The target is a CdvA-like coiled-coil domain-containing protein from a Candidatus Bathyarchaeota archaeon, possibly just one domain of it. The site combines a helical surface with neighbouring strands and loops.

Target sequence: MDYSKILGLPVKDIYEREIGTLVGFEIDSRGTPSNFFIMMPNGSFLKVDGEAVEAGKEYVVLKNFWKIRAESLIRSIEITRRRLEALEKLRQEHQIPTNIYDELKNTYTKDMNELNNKITELVSELTKVQEDLKNRLDMMTRIRSINRVQLSTGEVDEISYKAAETMIESNLDITLLEIKETESILARLKNLKQKTSHEPAVSQRSNFIELLRALNNNRQQNADSPLVVRLQSVVQSQQQ

The binder is a 74-residue miniprotein with two helices.

Starting sequence: MRRRRRDDDEDLRRDIRRLLRLFRFYSSQFDHFFDRAFRNGDFDPERIEFELERFRRNMRNLQEIAELILRKAR

The predicted pose of the binder on its target:
């Protein structure tokens, strides 16, 4: 963990997309980075948790913050649930004084409520990420269609068309992988919220699956495209 | 084969540079992903299959672009 040479390195995400340049970090009392500062090409800055960064020799990798936060929340909820269960068992077995039971019950219940609020916040953030991903899919579909028309009219040459199409196909693959991973995390978070709450279940997965099916249907016009095969594979994965 | 003009040479140079940029881009993504996977011991079979298949498709597409460049140059 030699962070003395990390400043100025490029930052890439786990999908190998360029995010920006690492320009600063903060170190906690244990000598571990608590935060990193990334300058994006437009001059704006990202502040990310130290856990979200993997240092390398030639570049830095930015991990998915929502996966890290989701795993942390899952672990915390499971521990808090176990505490509440143990507390109720001790009460039933008359092994804990009533005043201590009441104190711990209040504390653990407060902890659970706080964790549920954090789940709600993360679900909201992931929903916004999915909206952005949907917009990217729509844009790629539009651009591919425009490029195909302009190839047919001769307004663009075949080599330029193929180069752009290849870049779009590769980005589409990554975007579909991002959608799959965020949907998996959303499903886990919503399941966790149902276990800690008696609120009625809300089926948000069906809307996302319907979106994927709609995008796949639009791509049936290009049935010979490898992109259609990859999209169909992702849709099948989401339905399982 | 007709004599190549300056405009034809500039087009060929542009096409070759575009092909090289794509090759470097896809090769870098492939190399960096597997370097991380080996270093971290993270061998998720589904993700590995995805990256191998994506690399295979990218290289096939680059081969097709190279053939288009060859056809245009002849």
């Amino acid at each position: 963990m030699d962070y003395s040479k990390i400043l100025g390195l490029p930052v890439k995400d786990i999908y190998e997309r360029e995010i920006g340049t690492l320009v600063g970090f903060e170190i906690d009392s244990r000598g571990t980075p608590s935060n990193f500062f990334i300058m994006m090409p437009n001059g704006s800055f990202l502040k990310v948790d130290g856990e979200a960064v993997e240092a390398g020799k030639e570049y830095v990798v930015l991990k998915n913050f929502w996966k890290i936060r989701a795993e942390s929340l899952i672990r915390s909820i499971e521990i808090t649930r176990r505490r509440l269960e143990a507390l109720e068992k001790l009460r039933q077995e008359h092994q804990i004084p009533t005043n201590i039971y009441d104190e711990l019950k209040n504390t653990y219940t407060k902890d659970m409520n706080e964790l549920n609020n954090k789940i709600t916040e993360l679900v909201s953030e992931l929903t916004k990420v999915q909206e952005d991903l949907k917009n990217r899919l729509d844009m790629m579909t539009r651009i591919r269609s425009i490029n195909r028309v302009q190839l047919s009219t001769g307004e663009v040459d075949e080599i330029s068309y193929k180069a752009a199409e290849t870049m779009i196909e590769s980005n589409l693959d990554i975007t579909l992988l991002e959608i799959k991973e965020t949907e998996s995390i959303l499903a886990r978070l919503k399941n966790l919220k149902q276990k800690t709450s008696h609120e009625p279940a809300v089926s948000q997965r069906s809307n996302f699956i319907e979106l994927l099916r709609a995008l796949n249907n639009n791509r049936q016009q290009n049935a010979d495209s490898p992109l259609v095969v990859r999209l169909q594979s992702v849709v099948q994965s989401q339905q399982q | 084969m007709r004599r190549r003009r300056r405009d034809d040479d500039e087009d060929l140079r542009r096409d070759i540079r575009r092909l090289l940029r794509l090759f470097r881009f896809y090769s870098s993504q492939f190399d960096h992903f597997f370097d991380r996977a080996f270093r971290n011991g993270d061998f998720d079979p589904e993700r590995i299959e995805f990256e191998l298949e994506r690399f295979r498709r990218n290289m096939r597409n680059l081969q097709e672009i190279a053939e288009l460049i060859l056809r245009k140059a002849r």

All structures and binding effects here are computed rather than measured, and may be mistaken. Each mutant is built on and compared with the baseline, the best design so far. Replacements are always in the binder.

## Mutant 1

R47 hydrogen-bonds to the backbone of target I14 and rests on target L177, while E64 forms a salt bridge with target K162. What do R47->L and E64->Q do?

Result: Predicted binding is weaker, with no reliable pose. Leucine cannot make arginine's hydrogen bond and glutamine lacks glutamate's charge, so either could be responsible.

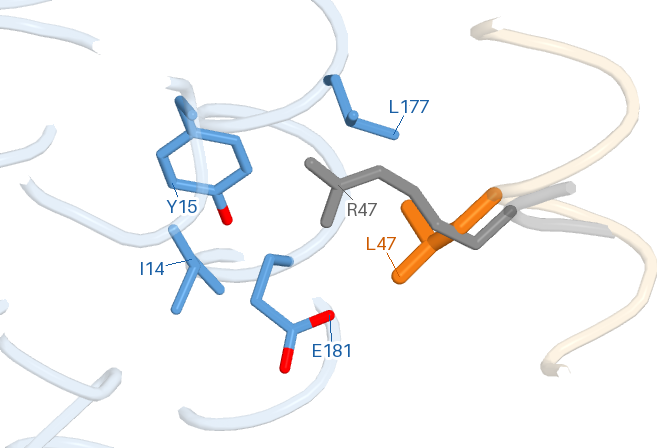
R47->L near target I14, Y15 and L177, with the old side chain gray, the new one orange and target residues blue. Each close-up shows one of several predicted models, with close polar atoms joined by dashes; some don't hold up in repeat predictions, and the text doesn't count them.

## Mutant 2

D15 touches target I159, close to the like-charged target D157. F50 lies against target D173 and L177. How do D15->N and F50->Y fare?

Result: The pair is expected to hurt, and the binder's placement is uncertain. Any relief of charge repulsion may be outweighed by a poorly accommodated tyrosine hydroxyl.

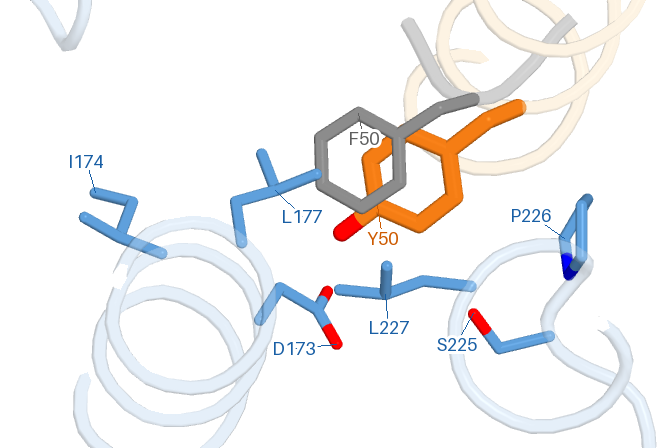
F50->Y near target D173, I174 and L177.

## Mutant 3

N40 hydrogen-bonds to target E54, and L68 contacts target E158 and I159. What follows from N40->M and L68->W?

Result: They are predicted to destabilize the complex. No dependable pose emerges, so crowding by the bulky tryptophan is only a guess.

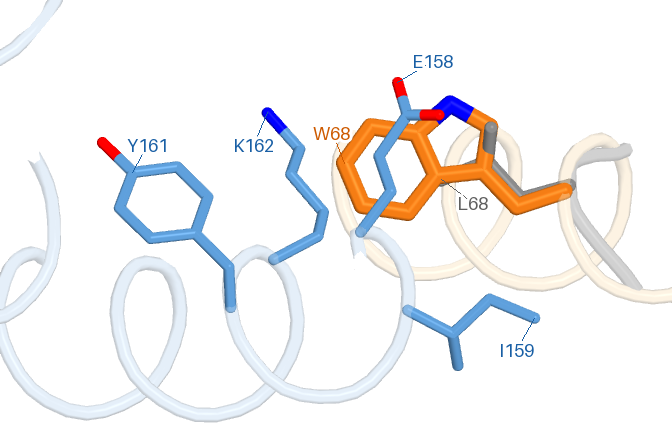
L68->W, laid onto the earlier pose, beside target E158, I159 and K162.

## Mutant 4

H32 hydrogen-bonds to target K12 and leans on target E16 and Y59. F34 has no lasting target contact. What about H32->G with F34->M?

Result: Predicted binding is stronger, and this becomes the baseline. G32 only grazes target E16 and Y59, and M34 makes no regular contact. Elsewhere, binder R36 gains a hydrogen bond to the backbone of target I14, and binder R47 meets target Y15. Removing the histidine may let these neighbours settle, though the replacements are not tested separately.

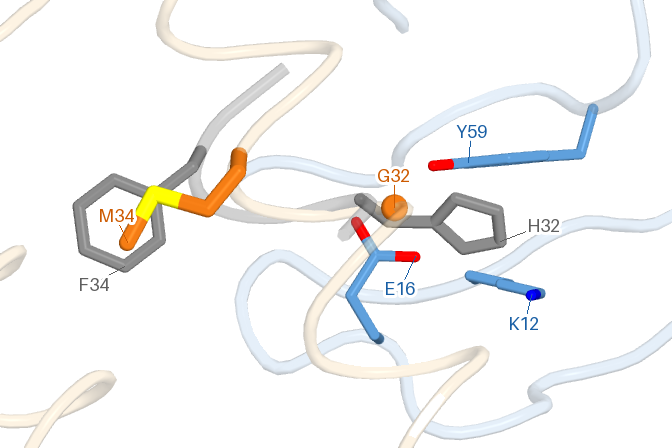
H32->G and F34->M, with target K12, E16 and Y59.

## Mutant 5

Y26 now hydrogen-bonds to the backbone of target T166 and M167 and touches target T166 and S170. L68 sits against target E158, I159 and K162. What happens with Y26->F and L68->M?

Result: The pair is expected to help greatly and is carried forward. F26 gives up the hydrogen bonding but lies against target T166, M167 and S170, while M68 keeps leucine's partners. A nonpolar ring may suit the surface around the target's methionine, and flexible M68 may fit more closely. Either could supply the gain.

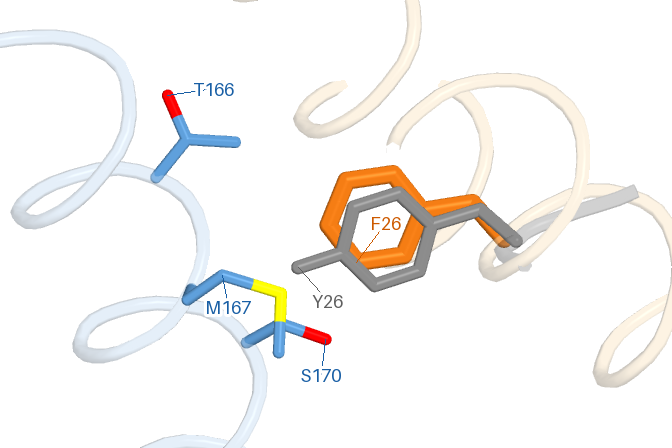
Y26->F beside target T166, M167 and S170.

## Mutant 6

N40 still hydrogen-bonds to target E54, whereas R5 and L52 have no lasting target contact. Where do R5->S, N40->T and L52->T lead?

Result: They are predicted to stabilize the complex, giving a new baseline. T40 just brushes target E54, and S5 and T52 make no regular contact. Binder R36 trades its bonds to target I14 and E16 for a salt bridge with target E54. That exchange may be the benefit, but no single replacement can claim it.

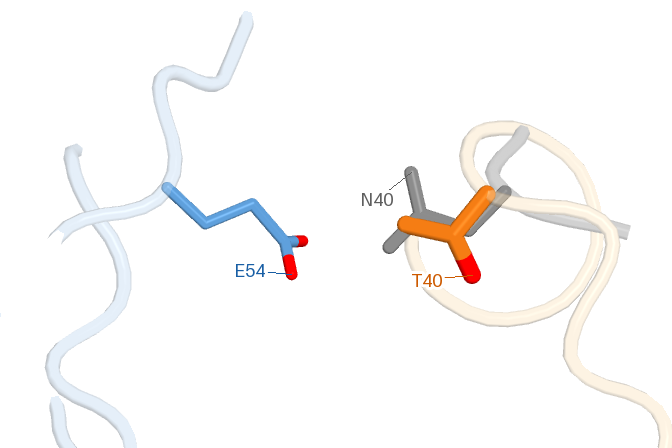
N40->T near target E54, with the old binder laid onto the new pose.

## Mutant 7

D44 forms a salt bridge with target R219, and R57 forms one with target D173. E46 skims target R219, Q220 and Q221. What do D44->E, E46->D and R57->D bring?

Result: Predicted binding is weaker. None of the new residues holds a target contact. D57 brings a negative charge where a positive one paired with the target, and E44's lost bridge suggests that length matters as well as charge.

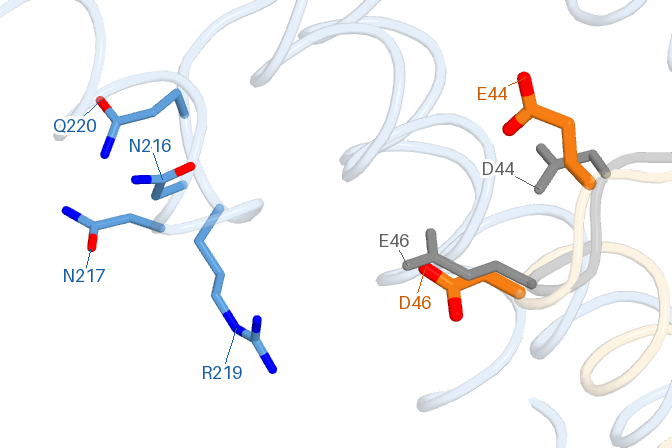
E46->D and D44->E near target N217, R219 and Q220.

## Mutant 8

D44 pairs with target R219, and F50 rests on target D173 and L177. How does D44->N combine with F50->Y?

Result: The combination is expected to hurt badly. Neutral N44 loses the salt bridge. Y50 keeps target L177 and hydrogen-bonds to the backbone of target D173, but binder N58 loses its hydrogen bond to target S170. The new bond apparently cannot repay these losses.

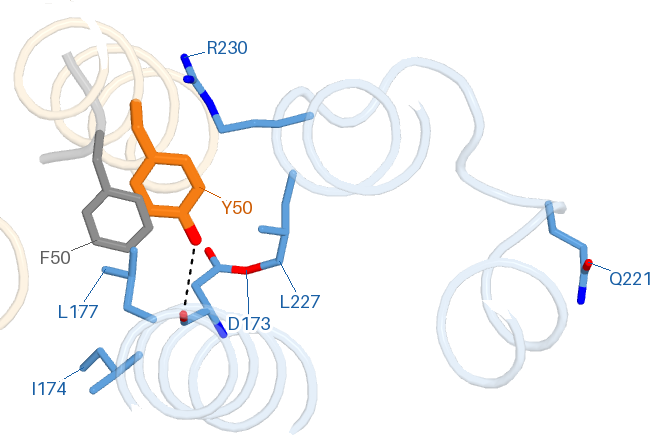
F50->Y among target D173, I174, L177 and L227.

## Mutant 9

R57 pairs with target D173, I65 lies against target K162 and A163, and L62 has no regular target partner. What is the effect of R57->Q, L62->M and I65->K?

Result: Predicted binding is much weaker, and no trustworthy pose is found. Glutamine cannot form the salt bridge, and K65 would put a positive charge beside target K162. Both are plausible causes.

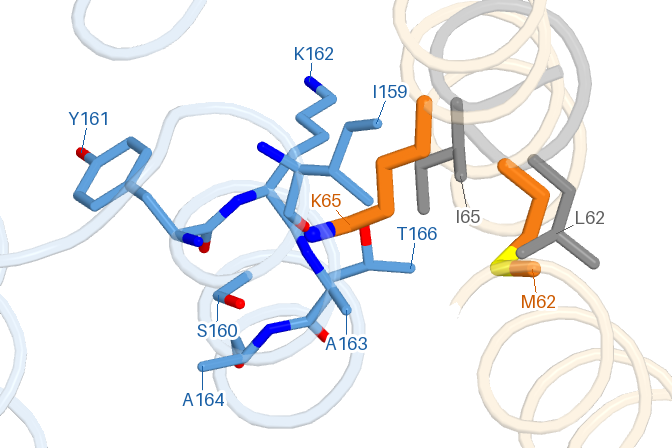
I65->K and L62->M, laid onto the earlier pose, near target K162, A163 and T166.

## Mutant 10

F26 covers target T166, M167 and S170, and F50 covers target D173 and L177. What comes of F26->M and F50->H?

Result: These replacements are predicted to destabilize the complex. M26 retains only target T166. H50 keeps its neighbours and adds a hydrogen bond to the backbone of target D173. Reduced nonpolar contact may be the cost; like tyrosine, histidine offers a bond here without a net predicted gain.

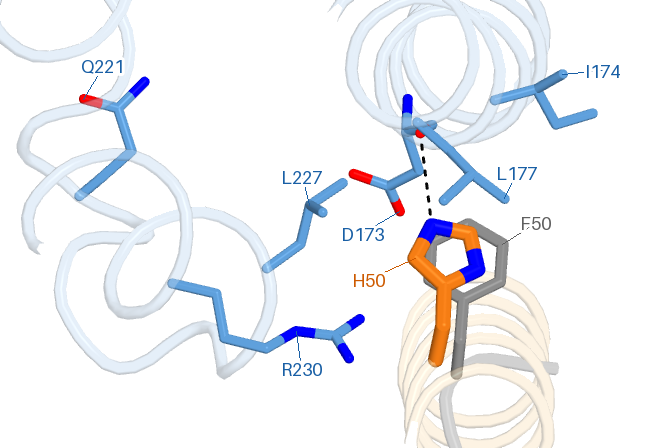
F50->H beside target D173, I174 and L177.

## Mutant 11

Neither I16 nor E67 of the binder consistently touches the target. What do I16->V and E67->A do?

Result: Predicted binding is essentially unchanged, and the baseline stays. V16 and A67 also remain off the interface, which probably explains the tolerance.

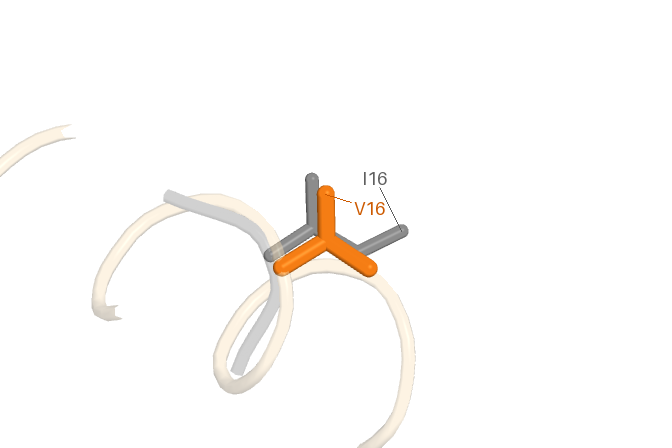
I16->V, with no target residue close enough to be drawn.

## Mutant 12

F26 contacts target T166, M167 and S170, while D44 bridges to target R219. How do F26->L and D44->P compare?

Result: They are expected to hurt. L26 only glances off target T166 and S170, and P44 loses the salt bridge. Leucine, like methionine, seems unable to cover the surface that the flat ring does, though the proline may share the blame.

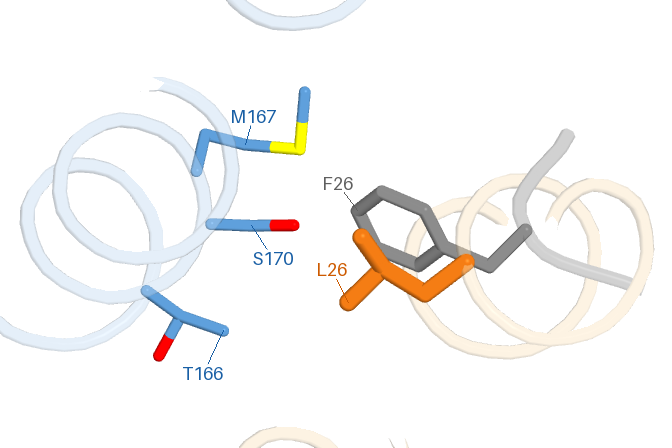
F26->L beside target T166, M167 and S170.

## Mutant 13

E64 lies along target K162 and forms a salt bridge with it. L62 has no lasting target contact. What happens with L62->E and E64->R?

Result: The predictions show weaker binding. R64 still touches target K162, but attraction has become repulsion, the likeliest cause. E62 finds no target partner, although it could disturb the binder's own fold.

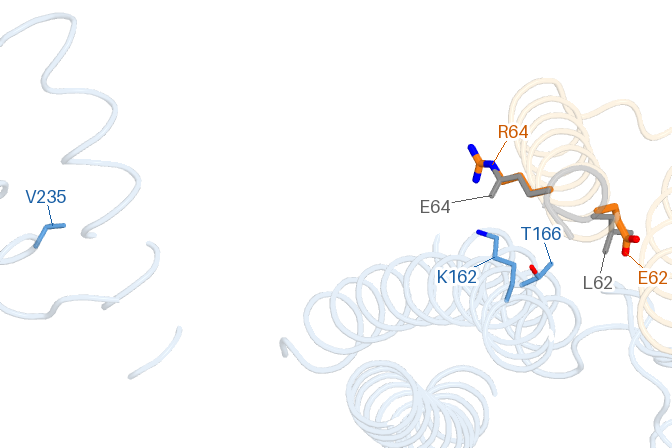
E64->R and L62->E, with target K162 and T166.

## Mutant 14

G32 lightly touches target E16 and Y59. R39 forms a salt bridge with target E54 and hydrogen-bonds to the backbone of target A55. What about G32->R with R39->Q?

Result: The complex is predicted to be destabilized. R32 bridges to target E16 and contacts target Y59, but also presses against the positive target K12. Q39 loses arginine's bonds and merely grazes target K57. Binder F50 gains target I174, while binder R47 leaves target Y15. Repulsion and the lost bonds probably outweigh the additions.

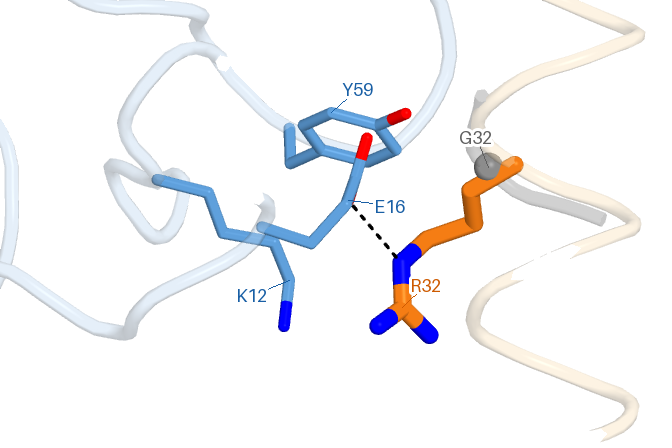
G32->R among target K12, E16 and Y59.

## Mutant 15

R36 pairs with target E54 and rests on target V61. E49 and E53 have no regular target partners. Where do R36->W, E49->R and E53->F lead?

Result: The set is expected to hurt. W36 keeps only target V61, and R49 and F53 stay off the interface. The pose shifts, forming hydrogen bonds to target E16, Y59 and S170, but binder R39 loses target E54 and binder R47 loses target Y15. Leaving E54 without its arginine partners is probably costly.

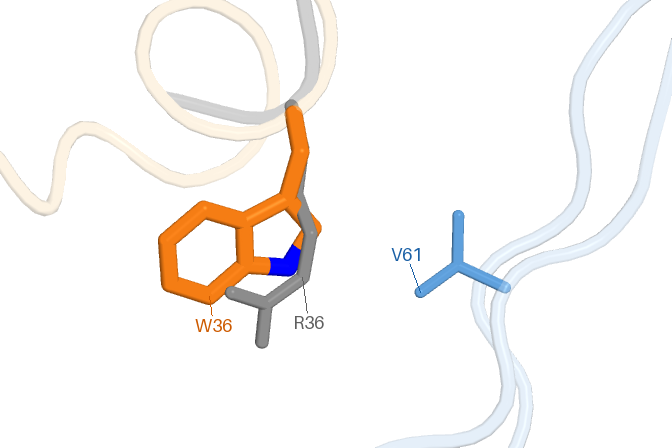
R36->W beside target V61, with the old binder laid onto the new pose.

## Mutant 16

R36 and R39 both pair with target E54. R36 also touches target V61, and R39 bonds to the backbone of target A55. What do R36->F and R39->E do?

Result: Predicted binding is weaker. F36 lies against target E54, Y59 and V61, and E39 touches target K57. The pose shifts, adding hydrogen bonds to target Y59 and S170 but parting binder R47 from target Y15. Aromatic contact again seems a poor substitute for charge pairing here.

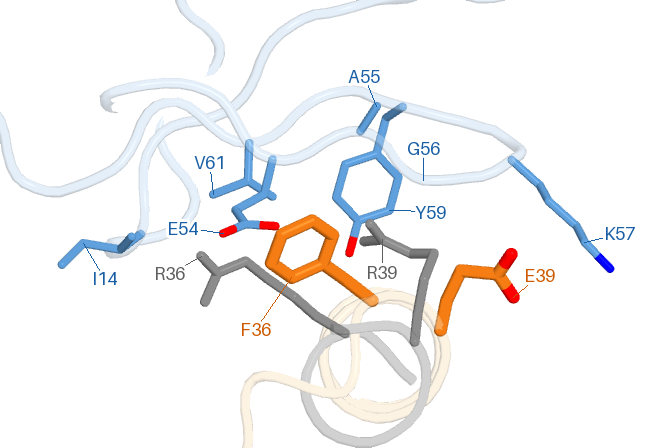
R36->F and R39->E near target E54, K57, Y59 and V61.

## What this target wants

The best design is mutant 6, which carries R5->S, Y26->F, H32->G, F34->M, N40->T, L52->T and L68->M. Its predicted binding is much stronger than the starting design's, and its interface is modelled with confidence.

Final sequence: MRRRSRDDDEDLRRDIRRLLRLFRFFSSQFDGFMDRAFRTGDFDPERIEFETERFRRNMRNLQEIAEMILRKAR

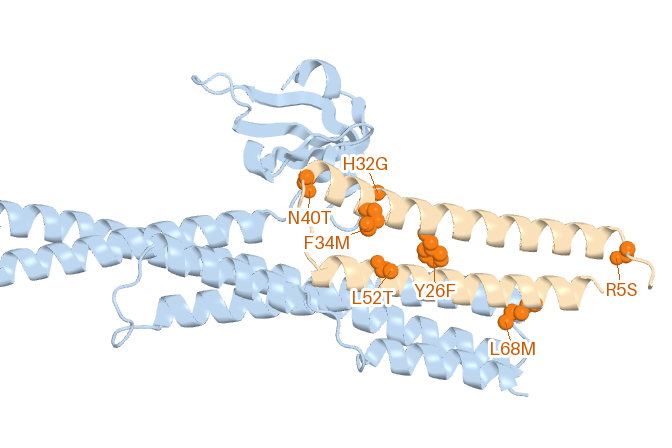
The final complex, with the target pale blue, the binder pale orange and side chains that differ from the start shown as orange spheres.

Along the target's helical surface, the predictions favor nonpolar binder side chains: F26 against T166, M167 and S170, F50 against D173 and L177, I65 against K162 and A163, and M68 against E158, I159 and K162. Binder L22 and F25 extend this contact, though neither is varied.

Around these, they favor complementary charges: binder R36 and R39 for target E54, R57 for target D173, D44 for target R219 and E64 for target K162. Binder R47 adds a hydrogen bond to the backbone of target I14. Small residues appear to suit binder positions 32 and 40, even at the cost of hydrogen bonds.

The predictions argue against removing or reversing those charges, placing positive side chains beside target K12 or K162, and putting a polar ring at binder position 50 or a non-aromatic side chain at 26. Since every mutant combines replacements, each of these preferences remains an inference.